The target was a BolA family protein from Candidatus Bealeia paramacronuclearis: MKKIHSKMPMREKIEKKLKTALDPQSLEVIDESHLHQGHSGSKSSGETHYFVRIGSAVFKNMNRIQQHRKVYEVLERELQSGVHALRIEVIAEA

The starting binder was a nanobody: QVQLQESGGGLVQPGGSLRLSCAASGLIFRGNFMSWYRQAPGKERELVATTMRLDGFTQYADSVKGRFTISRDNAKNTVSLQMNSLKPEDTAVYYCNLEELVGGKWYDYWGQGTQVTVSS

This is the structural model for those sequences.
């Protein structure tokens, strides 16, 4: 088992967890922290604001609230440790 | 645990406005939704508006879309509902709800409700 969880860049950690949990056909994870410099939501110089664009069969029978809840469930630890904002766009299946 | 306190209800004429407020206190985790529900006499409780702490996501019932605006102040753990162009059918008890994710499970907390009466 890998022991380097604290050193993986947050964007890569988010991407890996979403891939593993949701098997998406489409996934894009963007660090948007630089767009919020000087705002109260930034506790560090980076890695606090993310945009996730994701499409997955897991979302097929979910409404928008359920889709957002599912992403939150996958990323619970990241949301508790450093992520301050998470924009989510769920893509219709291709 | 989490406690919720609503305020701002009252009696208003059709076409009027009210602003509801809900303050949340206690240990609150970042993965949360705050919502307003309402229940008219003899009716089921229905979702009016919801917002997520971290996403900027908002969703409104069709019956209030364009008239009501949900907003939140994360620093104060407060959610507000600006209700414009009020109609008699908006008369109900309005409840604040917080739903949060802790250890892979979602937990609900409810306020005691505030009465909104829209009467000609």
């Amino acid at each position: 088992m890998k022991k380097i969880h604290s050193k993986m860049p947050m964007r890569e950690k988010i991407e890996k967890k979403l891939k593993t949990a949701l098997d998406p056909q489409s996934l894009e994870v963007i660090d948007e922290s630089h767009l919020h410099q000087g705002h109260s939501g930034s506790k560090s110089s980076g890695e606090t604001h993310y945009f996730v664009r994701i499409g997955s069969a897991v979302f097929k029978n979910m409404n928008r609230i359920q889709q957002h809840r599912k992403v939150y469930e996958v990323l619970e630890r990241e949301l508790q440790s450093g992520v301050h904002a998470l924009r989510i766009e769920v893509i219709a299946e291709a | 645990q989490v406690q919720l306190q609503e305020s701002g209800g009252g009696l208003v004429q059709p076409g009027g406005s009210l602003r509801l407020s809900c303050a949340a206190s206690g240990l609150i985790f970042r993965g949360n939704f705050m919502s307003w529900y309402r229940q008219a006499p003899g009716k089921e409780r229905e979702l009016v508006a919801t917002t997520m702490r971290l996403d900027g996501f908002t969703q409104y019932a069709d019956s209030v879309k364009g008239r009501f605006t949900i907003s939140r102040d994360n620093a104060k753990n407060t959610v507000s509902l600006q209700m414009n162009s009020l109609k008699p059918e908006d008369t109900a008890v309005y409840y604040c709800n917080l739903e949060e994710l802790v250890g892979g499970k979602w937990y609900d907390y409810w306020g005691q409700g505030t009465q909104v009466t829209v009467s000609s």

The site centred on a target helix presenting I65, H68 and Y72 among the charged R64, R69, E73 and E76, beside a strand containing L86. Both chains are numbered sequentially, without an antibody scheme. All structures and outcomes here were computed, and none was measured.

## Mutant 1

L54->V + F57->Q altered the binder's CDR2, where L54 grazed the target and F57 lay against target R64, I65 and H68. The change seemed to hurt predicted binding. No reliable pose emerged, so loss of aromatic packing was only a possible cause.

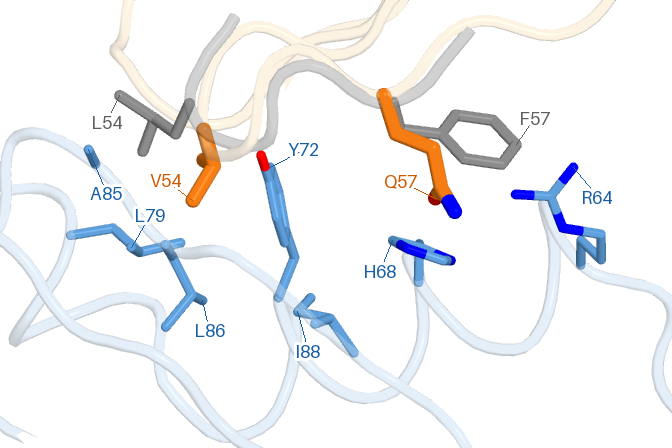
L54->V + F57->Q overlaid on the parent's pose near target R64, H68 and Y72, with old side chains gray, new ones orange and target residues blue. The close-ups each come from a single predicted structure, whose polar contacts are dashed; the text follows the consensus of the predictions, so the two can differ.

## Mutant 2

D55->Y + W106->V replaced an aspartate hydrogen-bonded to target H68 and the I88 backbone, and a CDR3 tryptophan covering target R69, Y72 and E73. In predicted binding, this was a step backward from the parent. The pose was uncertain, but valine could hardly cover the same surface or keep tryptophan's hydrogen bond to E73.

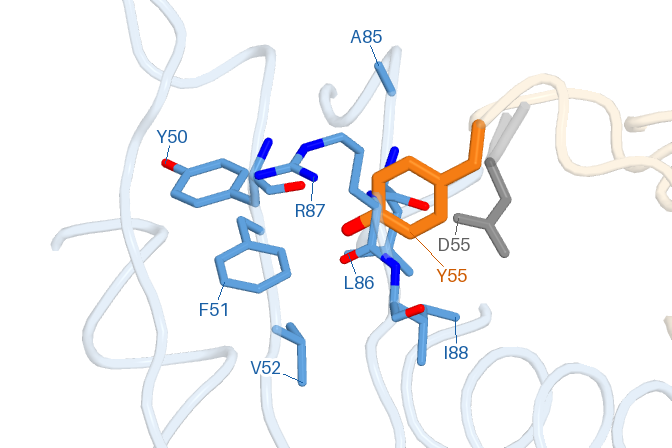
D55->Y overlaid on the parent's pose near target L86, R87 and I88.

## Mutant 3

F29->L + F33->L removed two CDR1 rings, the first skimming target Q80, the second resting on target I65 and R69. Introduced into this binder, the pair was predicted to be neutral, and was not kept. Binder L33 retained only R69, while binder R30 gained contacts with target S81 and H84, perhaps compensating.

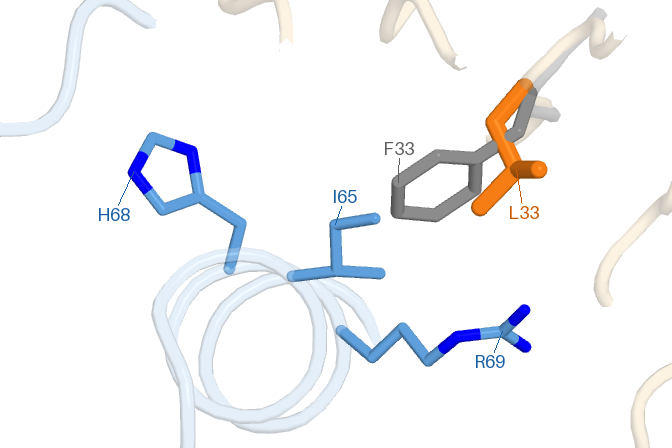
F33->L beside target I65, H68 and R69.

## Mutant 4

F29->Y + F33->Y added hydroxyls to the same rings, near target Q80 and against I65 and R69. Computed binding was flat against the parent, which was retained. Binder Y33 hydrogen-bonded to target H68 and the R69 backbone but left I65, and binder L101 lost target Y72. The new bonds may merely have offset lost packing.

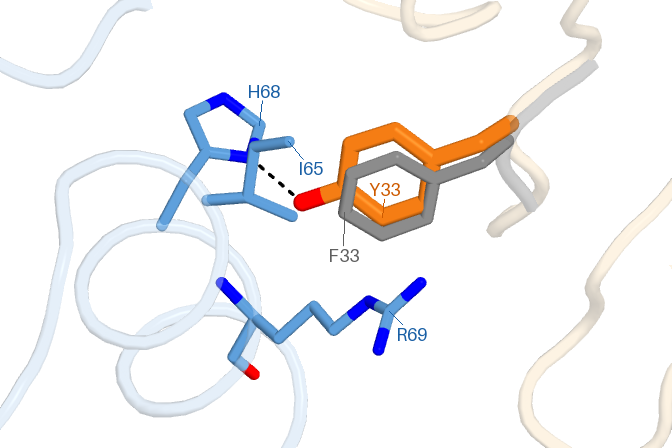
F33->Y beside target I65, H68 and R69.

## Mutant 5

D55->V + G103->K changed the partner of target H68 and I88, and a CDR3 glycine whose backbone bonded to target E76. With these substitutions, the binder was expected to bind worse. It could not be placed confidently, and either substitution might have disturbed hydrogen bonding.

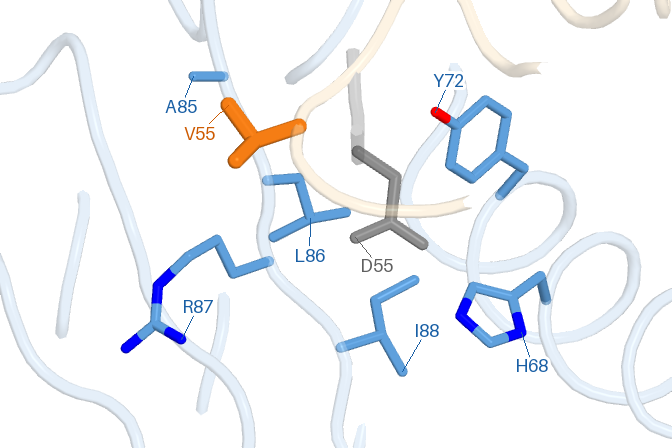
D55->V overlaid on the parent's pose near target H68 and I88.

## Mutant 6

F57->P + W106->D replaced the aromatics covering target R64, I65 and H68, and R69, Y72 and E73, respectively. The change appeared to weaken modelled binding. No dependable pose resulted, though lost packing and a new negative charge near target E73 were plausible causes.

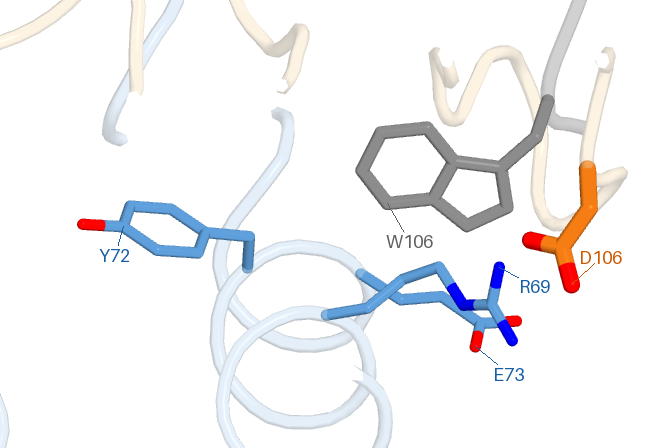
W106->D beside target R69, Y72 and E73.

## Mutant 7

D55->K + F57->N reversed a charge and removed a ring, both in contact with target H68. In predicted binding, the mutant fell behind the parent. Its placement was unresolved, but asparagine probably made a poor substitute for phenylalanine against the nonpolar target I65.

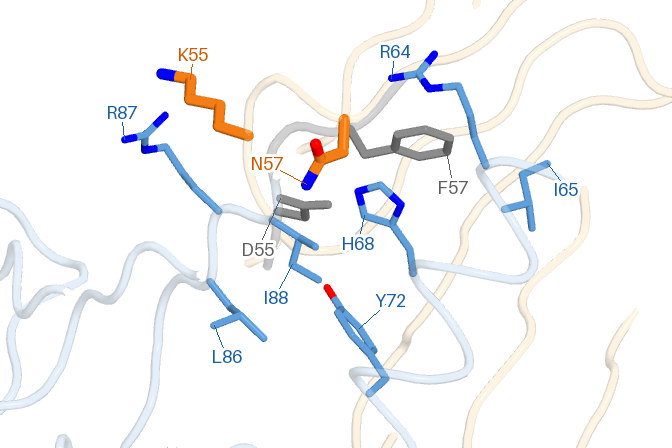
D55->K + F57->N overlaid on the parent's pose near target I65, H68 and R87.

## Mutant 8

R53->S + E99->D shortened a CDR2 residue that brushed target Y72 and a CDR3 residue salt-bridged to target R69. Together they were a predicted improvement, and this mutant became the parent. Both contacts persisted, so they neither explained the gain nor showed which substitution produced it.

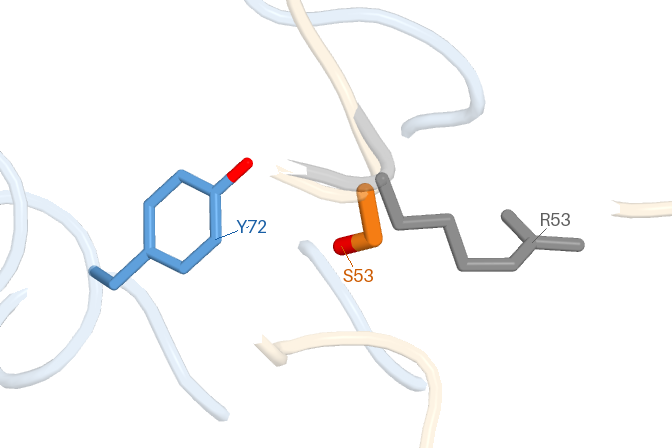
R53->S beside target Y72.

## Mutant 9

M52->L changed a CDR2 side chain nestled against target H68 and Y72. Predicted binding went up, and the substitution was carried forward. Leucine touched the same two rings. Being branched and less flexible than methionine, it may have fitted them with less loss of conformational freedom.

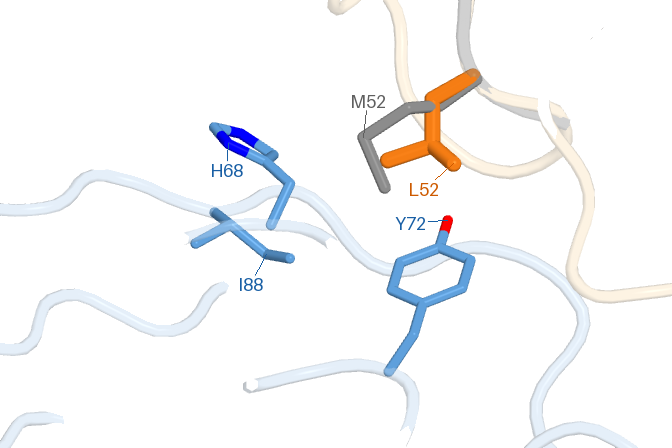
M52->L beside target H68, Y72 and I88.

## Mutant 10

L101->I moved the branch point of a CDR3 side chain lying across target Y72, E73 and E76. The resulting binder was expected to bind worse than the parent. Isoleucine kept both glutamates but lost Y72, suggesting that branching near the backbone spoiled the fit. New packing between binder F29 and target Q80 did not make up for it.

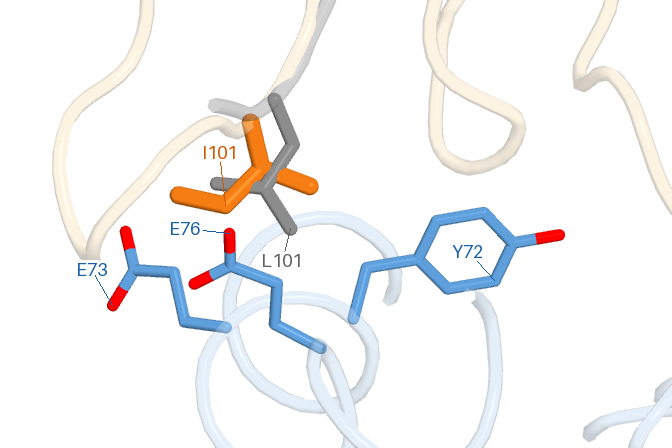
L101->I beside target Y72, E73 and E76.

## Mutant 11

L52->R + G104->A altered the leucine against target H68 and Y72, and a glycine whose backbone bonded to target E76. The change seemed to hurt predicted binding severely, and no reliable pose emerged. Arginine may have buried a charge near target R69, or alanine may have strained the CDR3 loop.

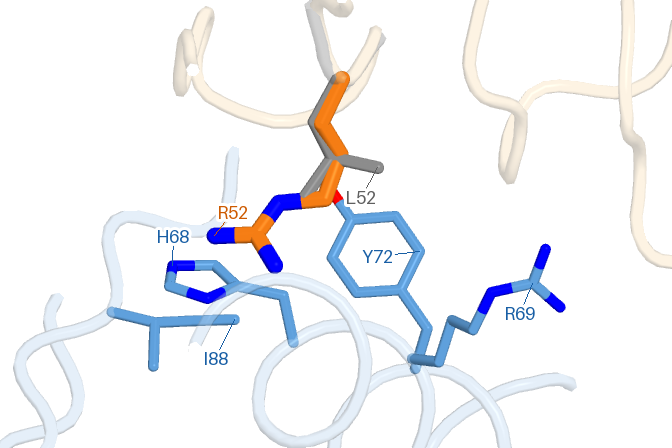
L52->R overlaid on the parent's pose near target H68, R69 and Y72.

## Mutant 12

S53->F + D55->W enlarged two CDR2 residues. In the current parent, S53 grazed target Y72 and D55 now rested on target L86. For predicted binding, this was a step backward. Binder W55 reached target H39, F53 found no stable partner, and binder L54 lost its hydrogen bonds to target Y72 and L86 and its packing against L79. The added bulk probably displaced the loop.

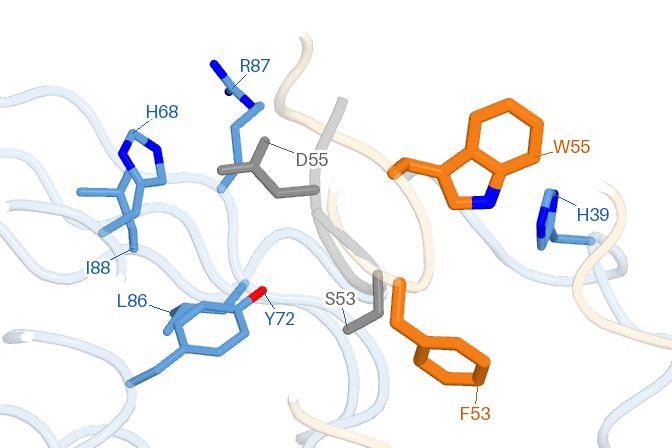
S53->F + D55->W with target H39, Y72 and L86.

## Mutant 13

L54->G + L101->Y replaced two leucines, the first engaging target Y72, L79 and the L86 backbone, the second spanning target Y72, E73 and E76. The pair was a large setback for modelled binding. The pose was undetermined, but glycine might have loosened CDR2, and tyrosine might have crowded the helix.

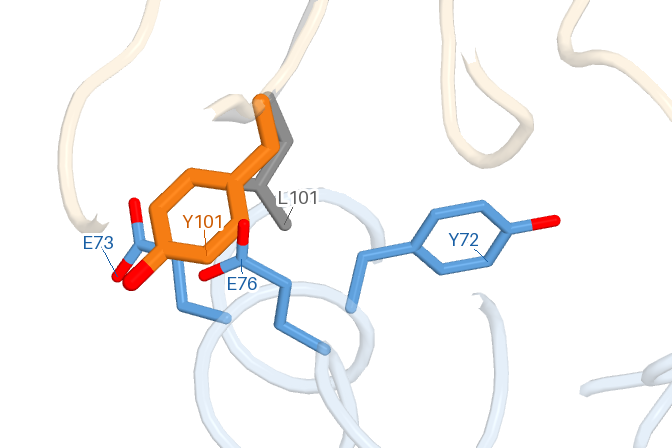
L101->Y overlaid on the parent's pose near target Y72, E73 and E76.

## Mutant 14

D55->Y + V102->M changed the residue against target L86 and a CDR3 valine that scarcely reached target E76. Predicted binding stayed level, and the parent was kept. Binder Y55 lay against target L86 and R87, while M102 remained peripheral. This tolerance hinted that W106->V had harmed mutant 2, although the parents differed.

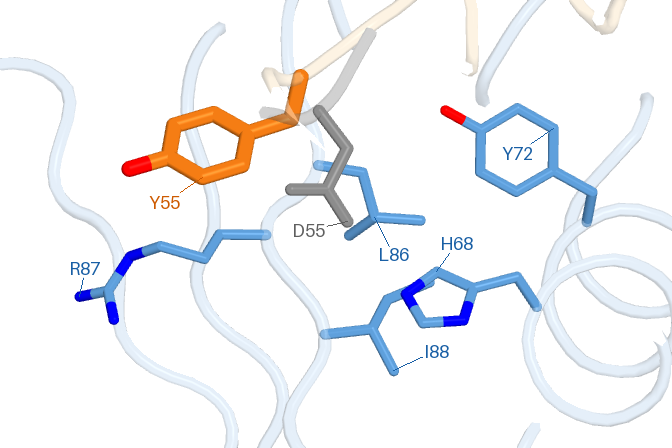
D55->Y beside target L86 and R87.

## Mutant 15

L101->F put a ring in place of the leucine on target Y72, E73 and E76. With it, the binder was expected to bind far worse. Like isoleucine, phenylalanine lost Y72, although binder F29, F33 and L54 gained contacts elsewhere. The position apparently required leucine's shape as well as its hydrophobicity.

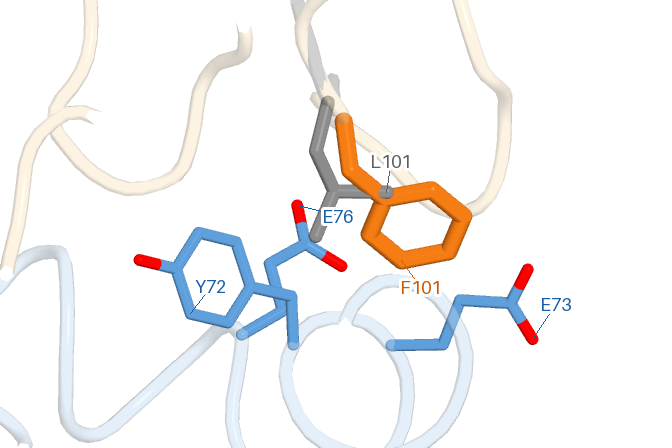
L101->F beside target Y72, E73 and E76.

## Mutant 16

D55->E + F57->W lengthened the acid on target L86 and enlarged the ring on target R64, I65 and H68. The change seemed to hurt computed binding. Tryptophan kept the same partners, while glutamate only brushed target L86 and R87. Weaker strand packing or an oversized ring could have been responsible.

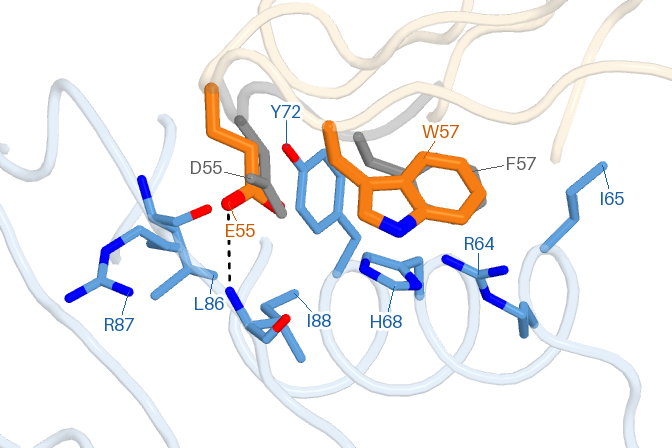
D55->E + F57->W with target R64, I65, H68 and L86.

## Mutant 17

D55->S + T58->I replaced the aspartate on target L86 and a CDR2 threonine in marginal contact with target R64. In predicted binding, this was a large improvement over the parent, and both were kept. Binder S55 touched the target only lightly, and I58 made no lasting contact. The hydrogen bond to target Y72 passed from the backbone of binder L54 to that of S53, L54 left target L79, and binder R30 settled against target Q80. The pair may have let CDR2 seat better, but neither substitution was tested alone.

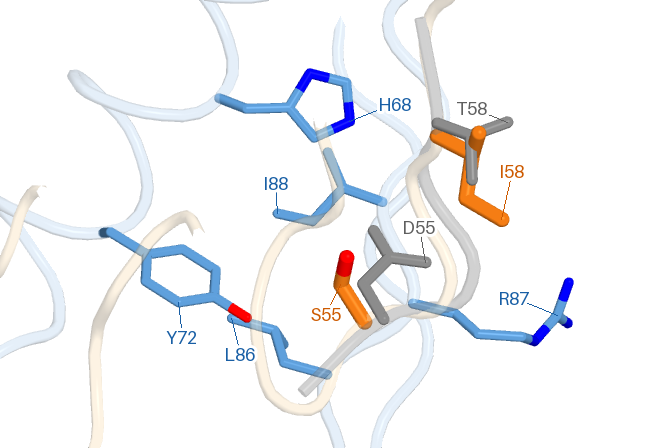
D55->S + T58->I with target Y72, L86 and R87.

## The final design

The best design, predicted to bind far better than the start, carried M52->L + R53->S + D55->S + T58->I + E99->D: QVQLQESGGGLVQPGGSLRLSCAASGLIFRGNFMSWYRQAPGKERELVATTLSLSGFIQYADSVKGRFTISRDNAKNTVSLQMNSLKPEDTAVYYCNLDELVGGKWYDYWGQGTQVTVSS

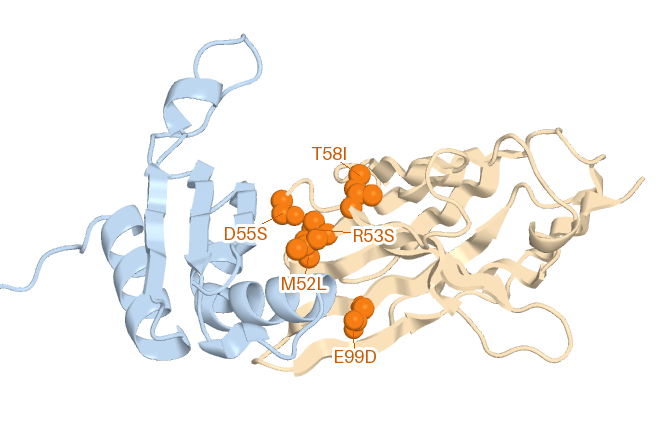
The final complex, with the target pale blue, the binder pale orange and side chains differing from the start as orange spheres.

The predictions favored a binder that covered the target helix with closely fitted nonpolar side chains. Leucine at binder position 52 suited target H68 and Y72, and leucine at 101 suited target Y72, E73 and E76; single substitutions supported both. Binder F57 and W106 supplied aromatic cover, and every mutant replacing either fared worse, though each carried a second substitution. Binder positions 29 and 33 were more tolerant.

Around this core, the favored design kept an acid at 99 facing target R69, glycines at 103 and 104 offering their backbones to target E76, and backbone hydrogen bonds from S53 and L54 to target Y72 and L86. Small serines at 53 and 55 were favored in combination with D99 and I58. The predictions argued against isoleucine or a ring at 101 and, less certainly, against arginine at 52 or bulky residues at both 53 and 55. Extra peripheral contacts did not rescue a poorer fit against target Y72.